Q: What surface does this minibinder cover? Its target is a eukaryotic peptide-methionine (R)-S-oxide reductase.

Target sequence: MAMEAADRSLPKTDEEWRGLLTQEEYRVLRGKGTERAGTGEYNKFYPAVGCFVCRGCATPLFPAKSKFDSGCGWPAFDSAYKGKVTALEDLSMGVKRWEIICNTCGGHLGHVFFGERFTSTNERHCVNSISIKYQKEEPSPLLETELLKAKVKDADAL

Starting binder, 71 residues: MKKKKTKLTDEDFERLIEKFDKQGPFTQDSVKELIEILKEEFGIDDPKLIKKKLKEFVKAYNKYLDEKAKQ

This is the structural model for those sequences.
């Protein structure tokens, strides 16, 4: 079977995902659930080095240095690695909401919010701890970060 | 045109907890809504103060949920 490396490492069926993930990981990553505020493993964890990878596929998503204390009860990141996190529009009765997913496997991460002025990026990736895994090893130094607000039409830059 | 309020009181916290409990599970969107309430109803627009109030609220809400689960 001639498969690309990423294809070789990813589950292809719902049953395969259930075999890889715990019940709670599945509920959040595949079922789009949300962990209870204030309870996640990484909620009060601010490493100086490394990154956070997708728990489902190990794709690097957020630099450790992008993590900040938002007070919101979930891990928060002010930027993501370029091309690794996708924002999907969630239109709910006139409220702008942007789900974020791992671009490699589609795993649900949480939501991104703009214009709050918690950090200089004005961007808060609000991420379930159970969707990610801390890794002390840095990804390639060529992997840049990006801001999702440049990719979404209605983001509040001010 | 009244955007300013006095400080966020314990009575205000109790009201907001009841509001969010009636809406269903408390989610990341619930926090965004709370941030907007802090800005618009209470005039709390300083990010450091917003963060402080969010921490206080989440702690109080989890305590409320834990107590409710015992009933």
């Amino acid at each position: 079977m001639a498969m690309e490396a990423a294809d070789r490492s990813l589950p292809k069926t719902d049953e395969e995902w259930r075999g890889l993930l715990t019940q709670e990981e599945y509920r959040v990553l595949r079922g789009k659930g949300t962990e209870r505020a204030g309870t996640g493993e990484y909620n009060k964890f601010y490493p100086a080095v490394g990154c956070f990878v997708c728990r489902g596929c190990a794709t690097p998503l957020f630099p450790a240095k992008s993590k900040f204390d938002s007070g919101c009860g979930w891990p928060a990141f002010d930027s993501a690695y370029k091309g690794k996190v996708t924002a999907l529009e969630d239109l709910s009765m006139g409220v702008k909401r942007w789900e974020i997913i791992c671009n490699t496997c589609g795993g649900h991460l949480g939501h991104v919010f703009f214009g709050e002025r918690f950090t200089s990026t004005n961007e808060r990736h609000c991420v379930n701890s159970i969707s990610i895994k801390y890794q002390k090893e840095e990804p390639s130094p060529l992997l840049e970060t990006e801001l999702l607000k440049a990719k979404v039409k209605d983001a509040d830059a001010l | 045109m009244k955007k300013k309020k006095t400080k966020l009181t314990d009575e205000d916290f109790e009201r907001l907890i009841e509001k969010f409990d009636k809406q269903g599970p408390f989610t990341q969107d619930s926090v965004k809504e709370l941030i907007e309430i802090l800005k618009e109803e209470f005039g709390i627009d300083d990010p450091k103060l917003i963060k402080k109030k969010l921490k206080e609220f989440v702690k109080a809400y989890n305590k409320y949920l834990d107590e409710k689960a015992k009933q």

A: It covers a patch of strands and surrounding loops, mainly with its second and third helices. The structures and all effects on binding discussed here are computed predictions, not measurements. Each design is compared with the parent, meaning the best design so far.

Q: What does P47Y do?

A: It is predicted to be harmless, with no gain, so the parent stays. In the binder's third helix, P47 rests against the target's R117 and F118. Tyrosine keeps only F118, and the binder's D45 loses its bonds to R117, while its L54 gains the target's C72. These contacts apparently can shift at little cost.

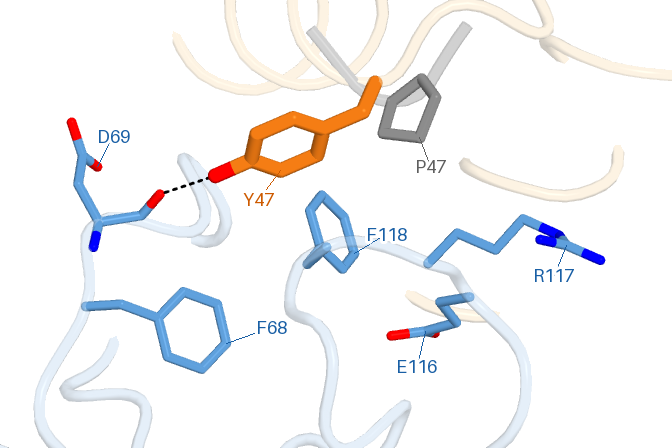
P47Y near target residues R117 and F118, with the old side chain gray, the new one orange and the target's residues blue. Here and below, any dashes link polar atoms that lie close in one sampled model; the description keeps to bonds found in a majority of the models.

Q: And D45W, in the loop before that helix?

A: That design is far less likely to bind, by the model. D45 makes a salt bridge and a backbone hydrogen bond to the target's R117; with tryptophan, the binder cannot be placed reliably. Since P47Y loses those bonds harmlessly, the bulky ring is a likelier culprit than the missing charge.

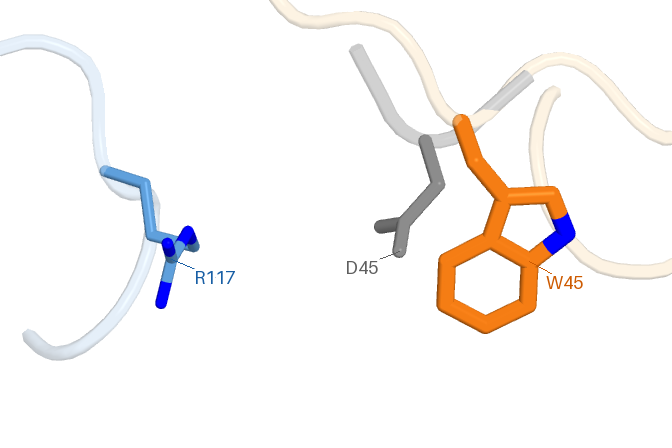
D45W beside the target's R117.

Q: How does L65W fare?

A: It is predicted to be very damaging. L65, in the third helix, lies against the target's R36, and tryptophan leaves the binding arrangement uncertain. Perhaps the space beside that arginine fits leucine but not a rigid double ring.

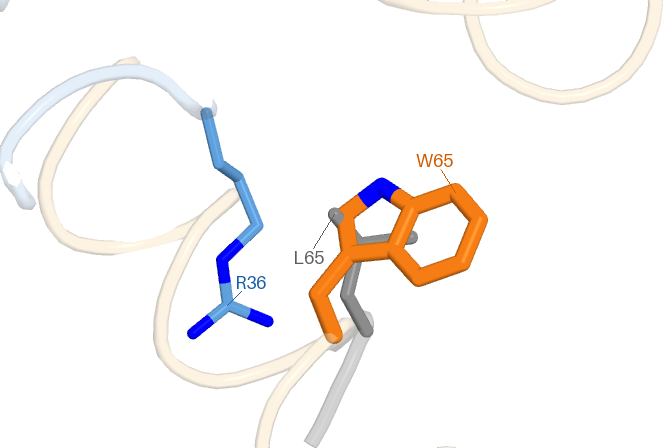
L65W beside the target's R36.

Q: What about N62G, one turn earlier?

A: It ranks lower. N62 touches and hydrogen-bonds to the target's R36 and also bonds to the backbone of neighboring A37. Glycine retains only its own backbone bond to R36, and the binder's L54 and V58 lose the target's G71 and A37, respectively. The amide seems to help seat this helix.

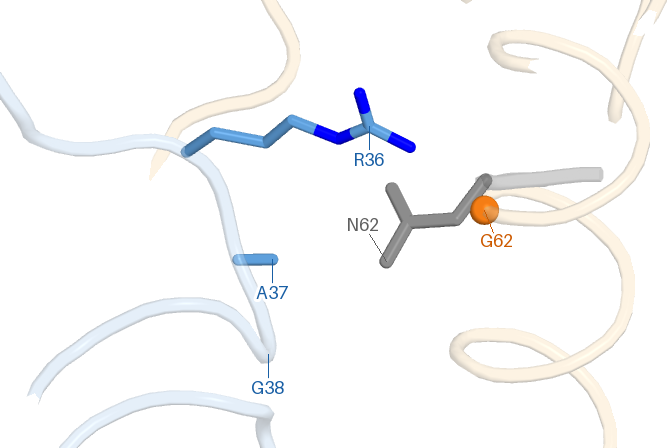
N62G with target residues R36, A37 and G38.

Q: What happens with V31S, in the second helix?

A: It is predicted to boost binding and becomes the parent. Valine touches the target's C72 and W74, whereas serine touches only C72. The binder's Q28 trades a hydrogen bond to the target's H111 for one to N128, and the binder's L54 reaches C72. A small polar side chain may suit this spot and let its neighbors settle differently.

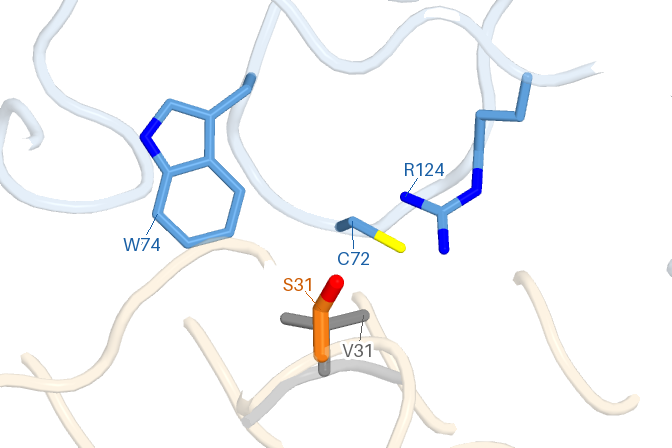
V31S among target residues C72, W74 and R124.

Q: How does D45E compare with that parent?

A: It ranks about the same and is not kept. Glutamate preserves the charge but makes no steady contact, losing aspartate's bonds to the target's R117. The binder's K39 also ceases to sit near that like charge, which might compensate. Again, the salt bridge looks dispensable.

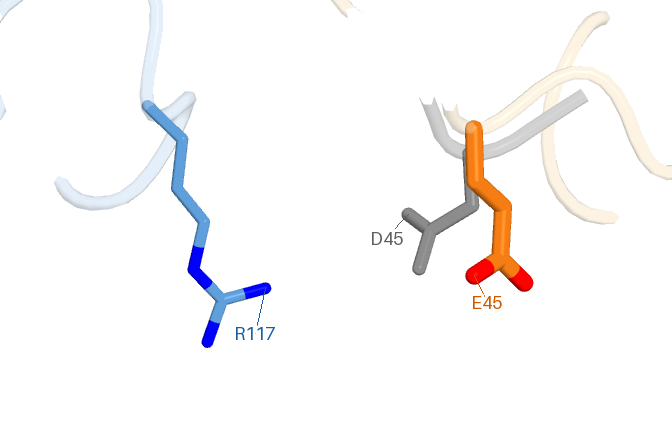
D45E beside the target's R117.

Q: And V58F, in the third helix?

A: It is predicted to diminish binding sharply. Valine meets the target's A37, and phenylalanine adds C72. The binder's Q28 gains hydrogen bonds to the target's H111, but binder T27 loses target T34, and binder K55 loses its backbone bond with target G71. The larger ring may prop the helix away from the target's loop.

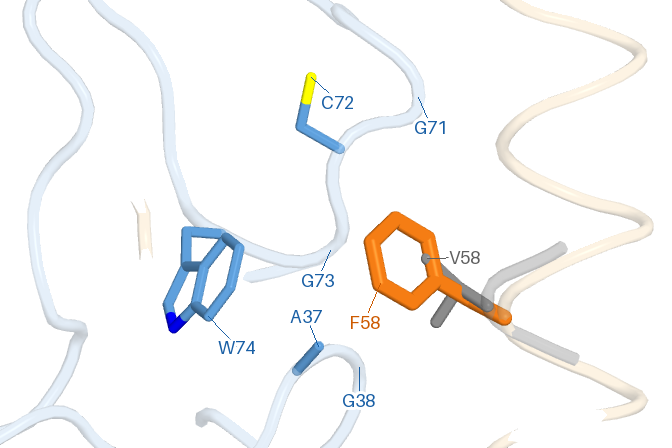
V58F with target residues A37, G71, C72 and W74.

Q: What does F26A do?

A: The design ranks far lower. From a binder loop, F26 leans on the target's W74, and with alanine no dependable complex emerges. A methyl group presumably cannot replace an aromatic ring against that broad tryptophan surface.

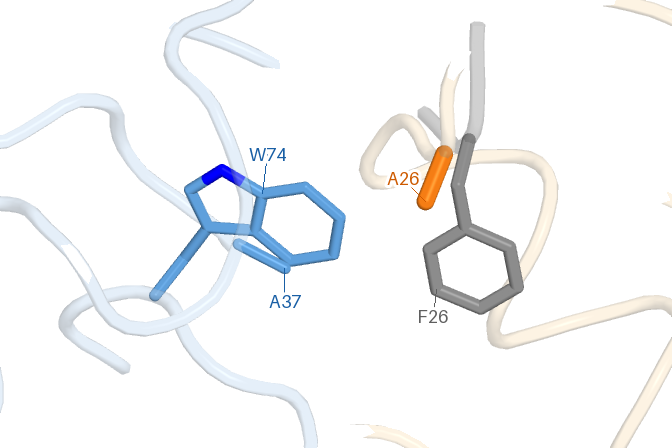
F26A, laid onto the parent's pose, with target residues A37 and W74.

Q: What about S31A?

A: It is predicted to be very harmful. Serine touches the target's C72, while alanine leaves the binder's placement in doubt. Alanine has neither serine's hydroxyl nor valine's greater nonpolar surface, so the position may need one or the other, though the contacts alone do not explain so large a drop.

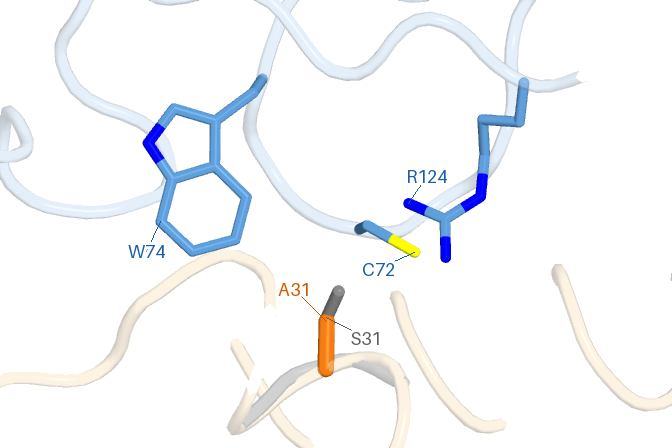
S31A, laid onto the parent's pose, with target residues C72, W74 and R124.

Q: How does N62M turn out?

A: By the model, this design is much less likely to bind, and it finds no convincing position on the target. Methionine cannot reproduce asparagine's side-chain hydrogen bonds to the target's R36 and A37. Its length may also crowd that loop, a problem glycine would not have.

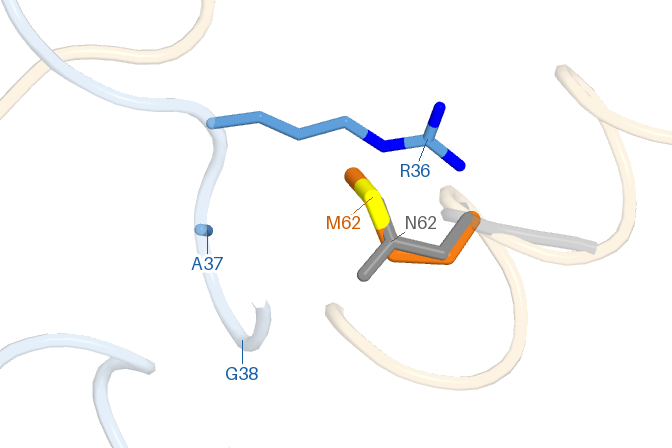
N62M, laid onto the parent's pose, with target residues R36, A37 and G38.

Q: And Q28E, in the second helix?

A: It is predicted to be severely damaging. In the parent, Q28 nestles among the target's W74, F113 and C126 and hydrogen-bonds to N128. With glutamate, the complex becomes uncertain. The shape is similar, so the likely trouble is burying a negative charge and removing a hydrogen-bond donor.

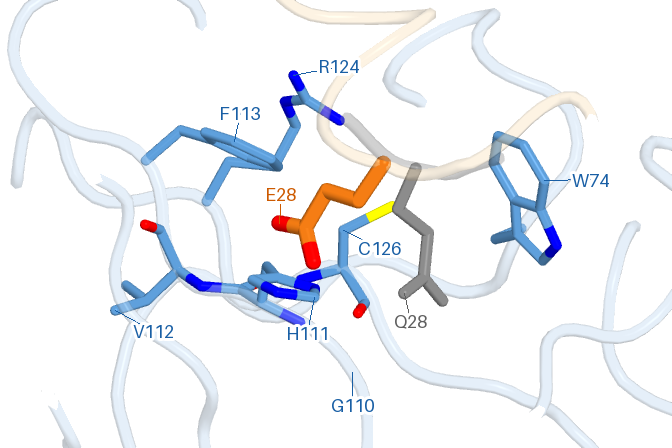
Q28E, laid onto the parent's pose, with target residues W74, H111, F113 and C126.

Q: What happens with F26Y?

A: It is predicted to be helpful and joins V31S in the parent. The ring keeps the target's W74 and now reaches A37 as well. Elsewhere, binder K51 gains target G71, and binder K39 no longer sits close to the target's positive R117. Tyrosine seems to preserve the aromatic contact that alanine removes while extending its reach.

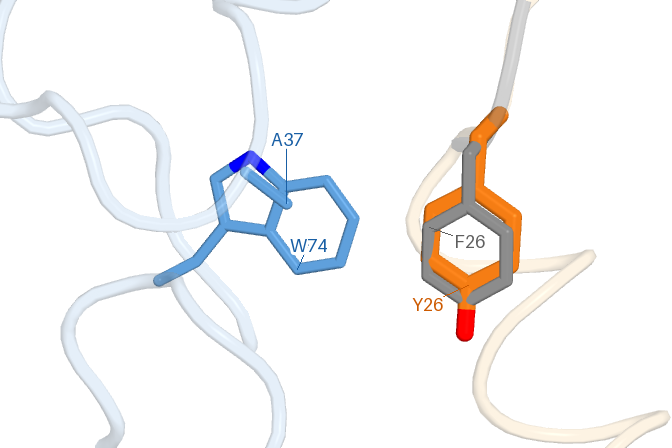
F26Y with target residues A37 and W74.

Q: What about S31D+K32S?

A: The pair ranks far lower. At binder position 31, aspartate keeps the target's C72, adds W74 and hydrogen-bonds to the G73 backbone. At 32, serine keeps the target's F113 but loses lysine's salt bridge to E116. Binder P47 also loses target F118. A partly buried charge or the missing bridge could be responsible, but the edits cannot be separated.

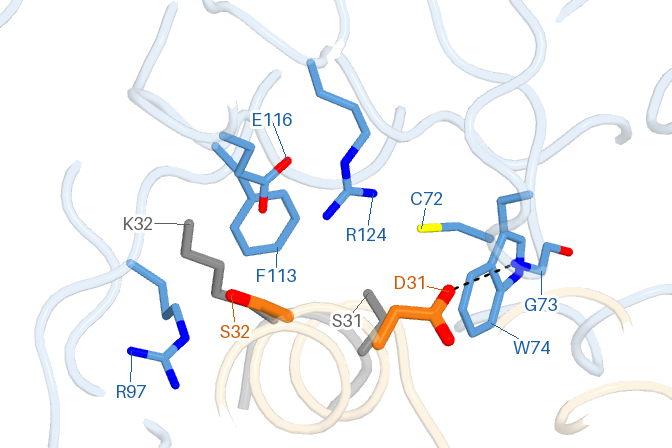
S31D+K32S with target residues C72, G73, W74, F113 and E116.

Q: How does N62H fare?

A: It is predicted to diminish binding greatly, leaving no trustworthy placement. Histidine can form hydrogen bonds, but its ring probably cannot match asparagine's geometry against the target's R36 and A37. Together with glycine and methionine, it suggests that both size and polarity matter here.

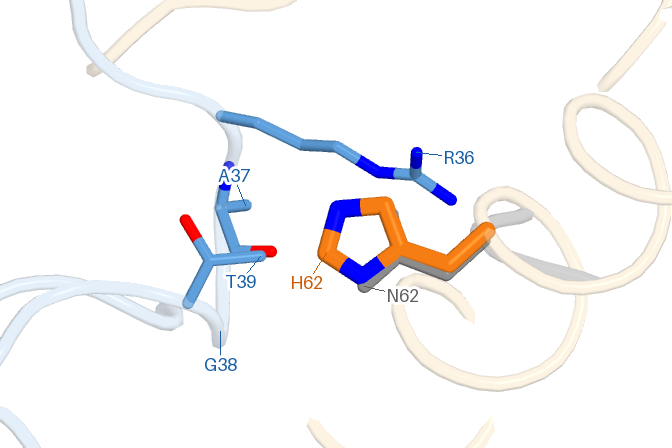
N62H, laid onto the parent's pose, with target residues R36, A37 and G38.

Q: And D29G, in the second helix?

A: It is predicted to be tolerated, without improving on the parent, which stays. D29 touches the target's R97 and H111 and forms a salt bridge with R97, but lies near the target's negative D90. Glycine only grazes R97 and F113. Meanwhile, binder S31 hydrogen-bonds to target R124, and binder K32 to the backbone of target F114. Gains and losses may cancel.

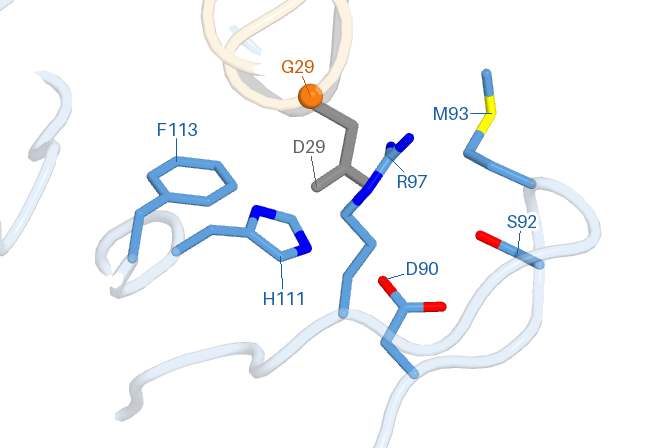
D29G with target residues D90, R97, H111 and F113.

Q: What does I35T+L54V do?

A: Together they are predicted to be very harmful. In the second helix, I35 meets the target's F118, whereas threonine holds no steady contact. In the third, L54 lies against the target's G71 and C72, which valine scarcely reaches. Binder I50 loses F118 too. Thinner hydrophobic packing is a plausible cause, though neither edit can be blamed alone.

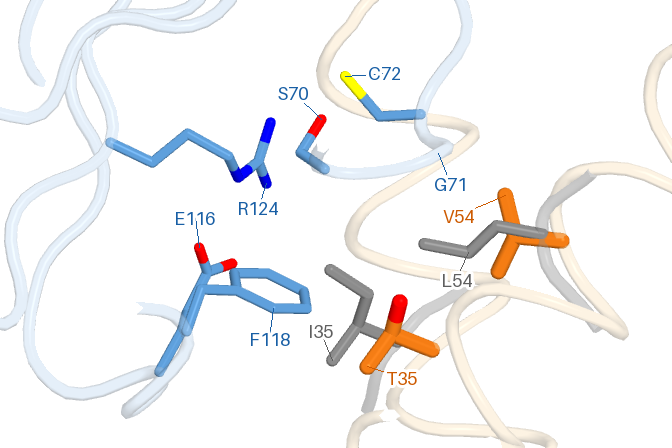
I35T+L54V with target residues G71, C72 and F118.

Q: What about K32H+K39R?

A: This design is predicted to be advantageous and becomes the parent. Both edits lie in the second helix. Histidine keeps the target's F113 and replaces lysine's salt bridge to E116 with close contact and a hydrogen bond. K39 has no steady contact, but arginine bonds to the E116 backbone, despite nearing the target's R117.

Binder S31 also gains a hydrogen bond to target R124, and binder I35 reaches E116, while the binder's T27, P47 and K51 lose the target's T34, F118 and G71, respectively. A closer fit around E116 may explain the gain, which belongs to the pair.

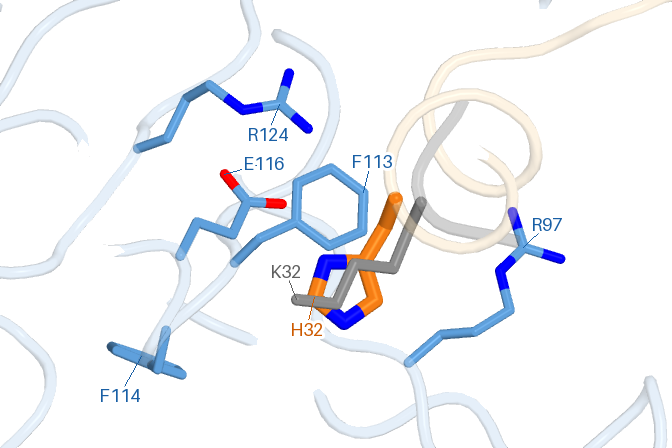
K32H with target residues F113, E116 and R124.

Q: How does M1Q+Q28H compare?

A: It ranks about level, so the parent is unchanged. Binder position 1, in a loop, makes no steady contact either way. At 28, histidine keeps glutamine's contacts with the target's T34, W74, F113 and C126, and its hydrogen bonds to N128 and the C126 backbone. It adds the target's V127 but loses the bonds to H111, and binder D29 nears target D90. Unlike glutamate, histidine is readily neutral and can donate a hydrogen bond, which may be why it fits.

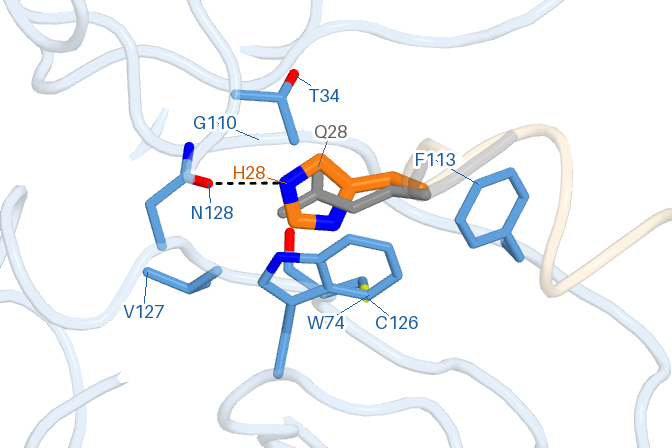
Q28H with target residues W74, F113, C126, V127 and N128.

Q: What does D29G do in this parent?

A: Again it is predicted to be harmless and is not carried forward. The salt bridge to the target's R97 gives way to faint contact with R97 and F113, while binder K51 gains a hydrogen bond to the backbone of target D69. In both settings, that bridge appears optional.

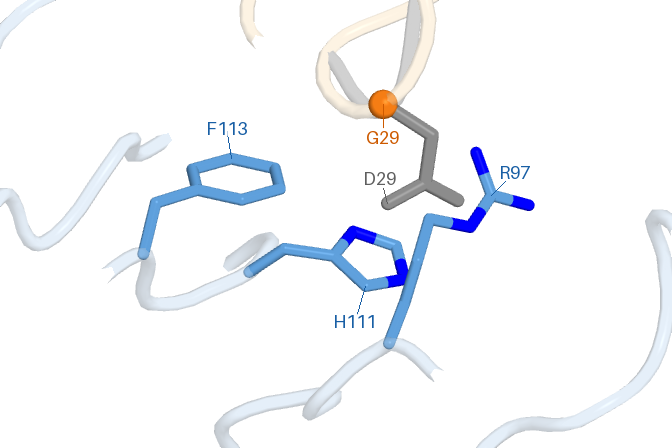
D29G with target residues R97, H111 and F113.

Q: Which design is best overall?

A: The one carrying F26Y+V31S+K32H+K39R. By the model, it is far more likely to bind than the starting binder, and its interface is predicted with confidence.

Its sequence: MKKKKTKLTDEDFERLIEKFDKQGPYTQDSSHELIEILREEFGIDDPKLIKKKLKEFVKAYNKYLDEKAKQ

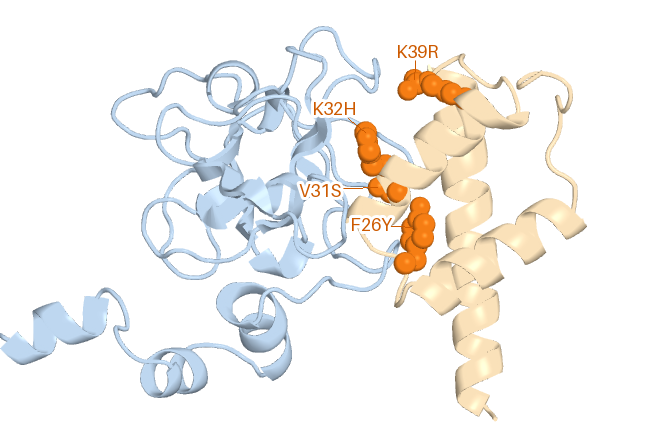
The whole final complex, with the target pale blue, the binder pale orange and the side chains that differ from the start as orange spheres.

Q: So what does this target want from a binder?

A: The predictions favor an aromatic ring at binder position 26, preferably tyrosine, against the target's W74 and A37. At 28 they favor a neutral hydrogen-bond donor, glutamine or histidine, among the target's W74, F113 and C126. Serine does best at 31, beside the target's C72 and R124, and asparagine at 62, facing its R36 and A37. The binder's H32 and R39 are favored as a pair around the target's E116, as are the binder's hydrophobic I35 and L54 against the target's F118 and G71.

There is latitude for glycine at binder position 29, glutamate at 45 and tyrosine at 47. The predictions argue against bulky rings at 45, 58 and 65, alanine at 26 or 31, a negative charge at 28, the combinations S31D+K32S and I35T+L54V, and every replacement tried for N62.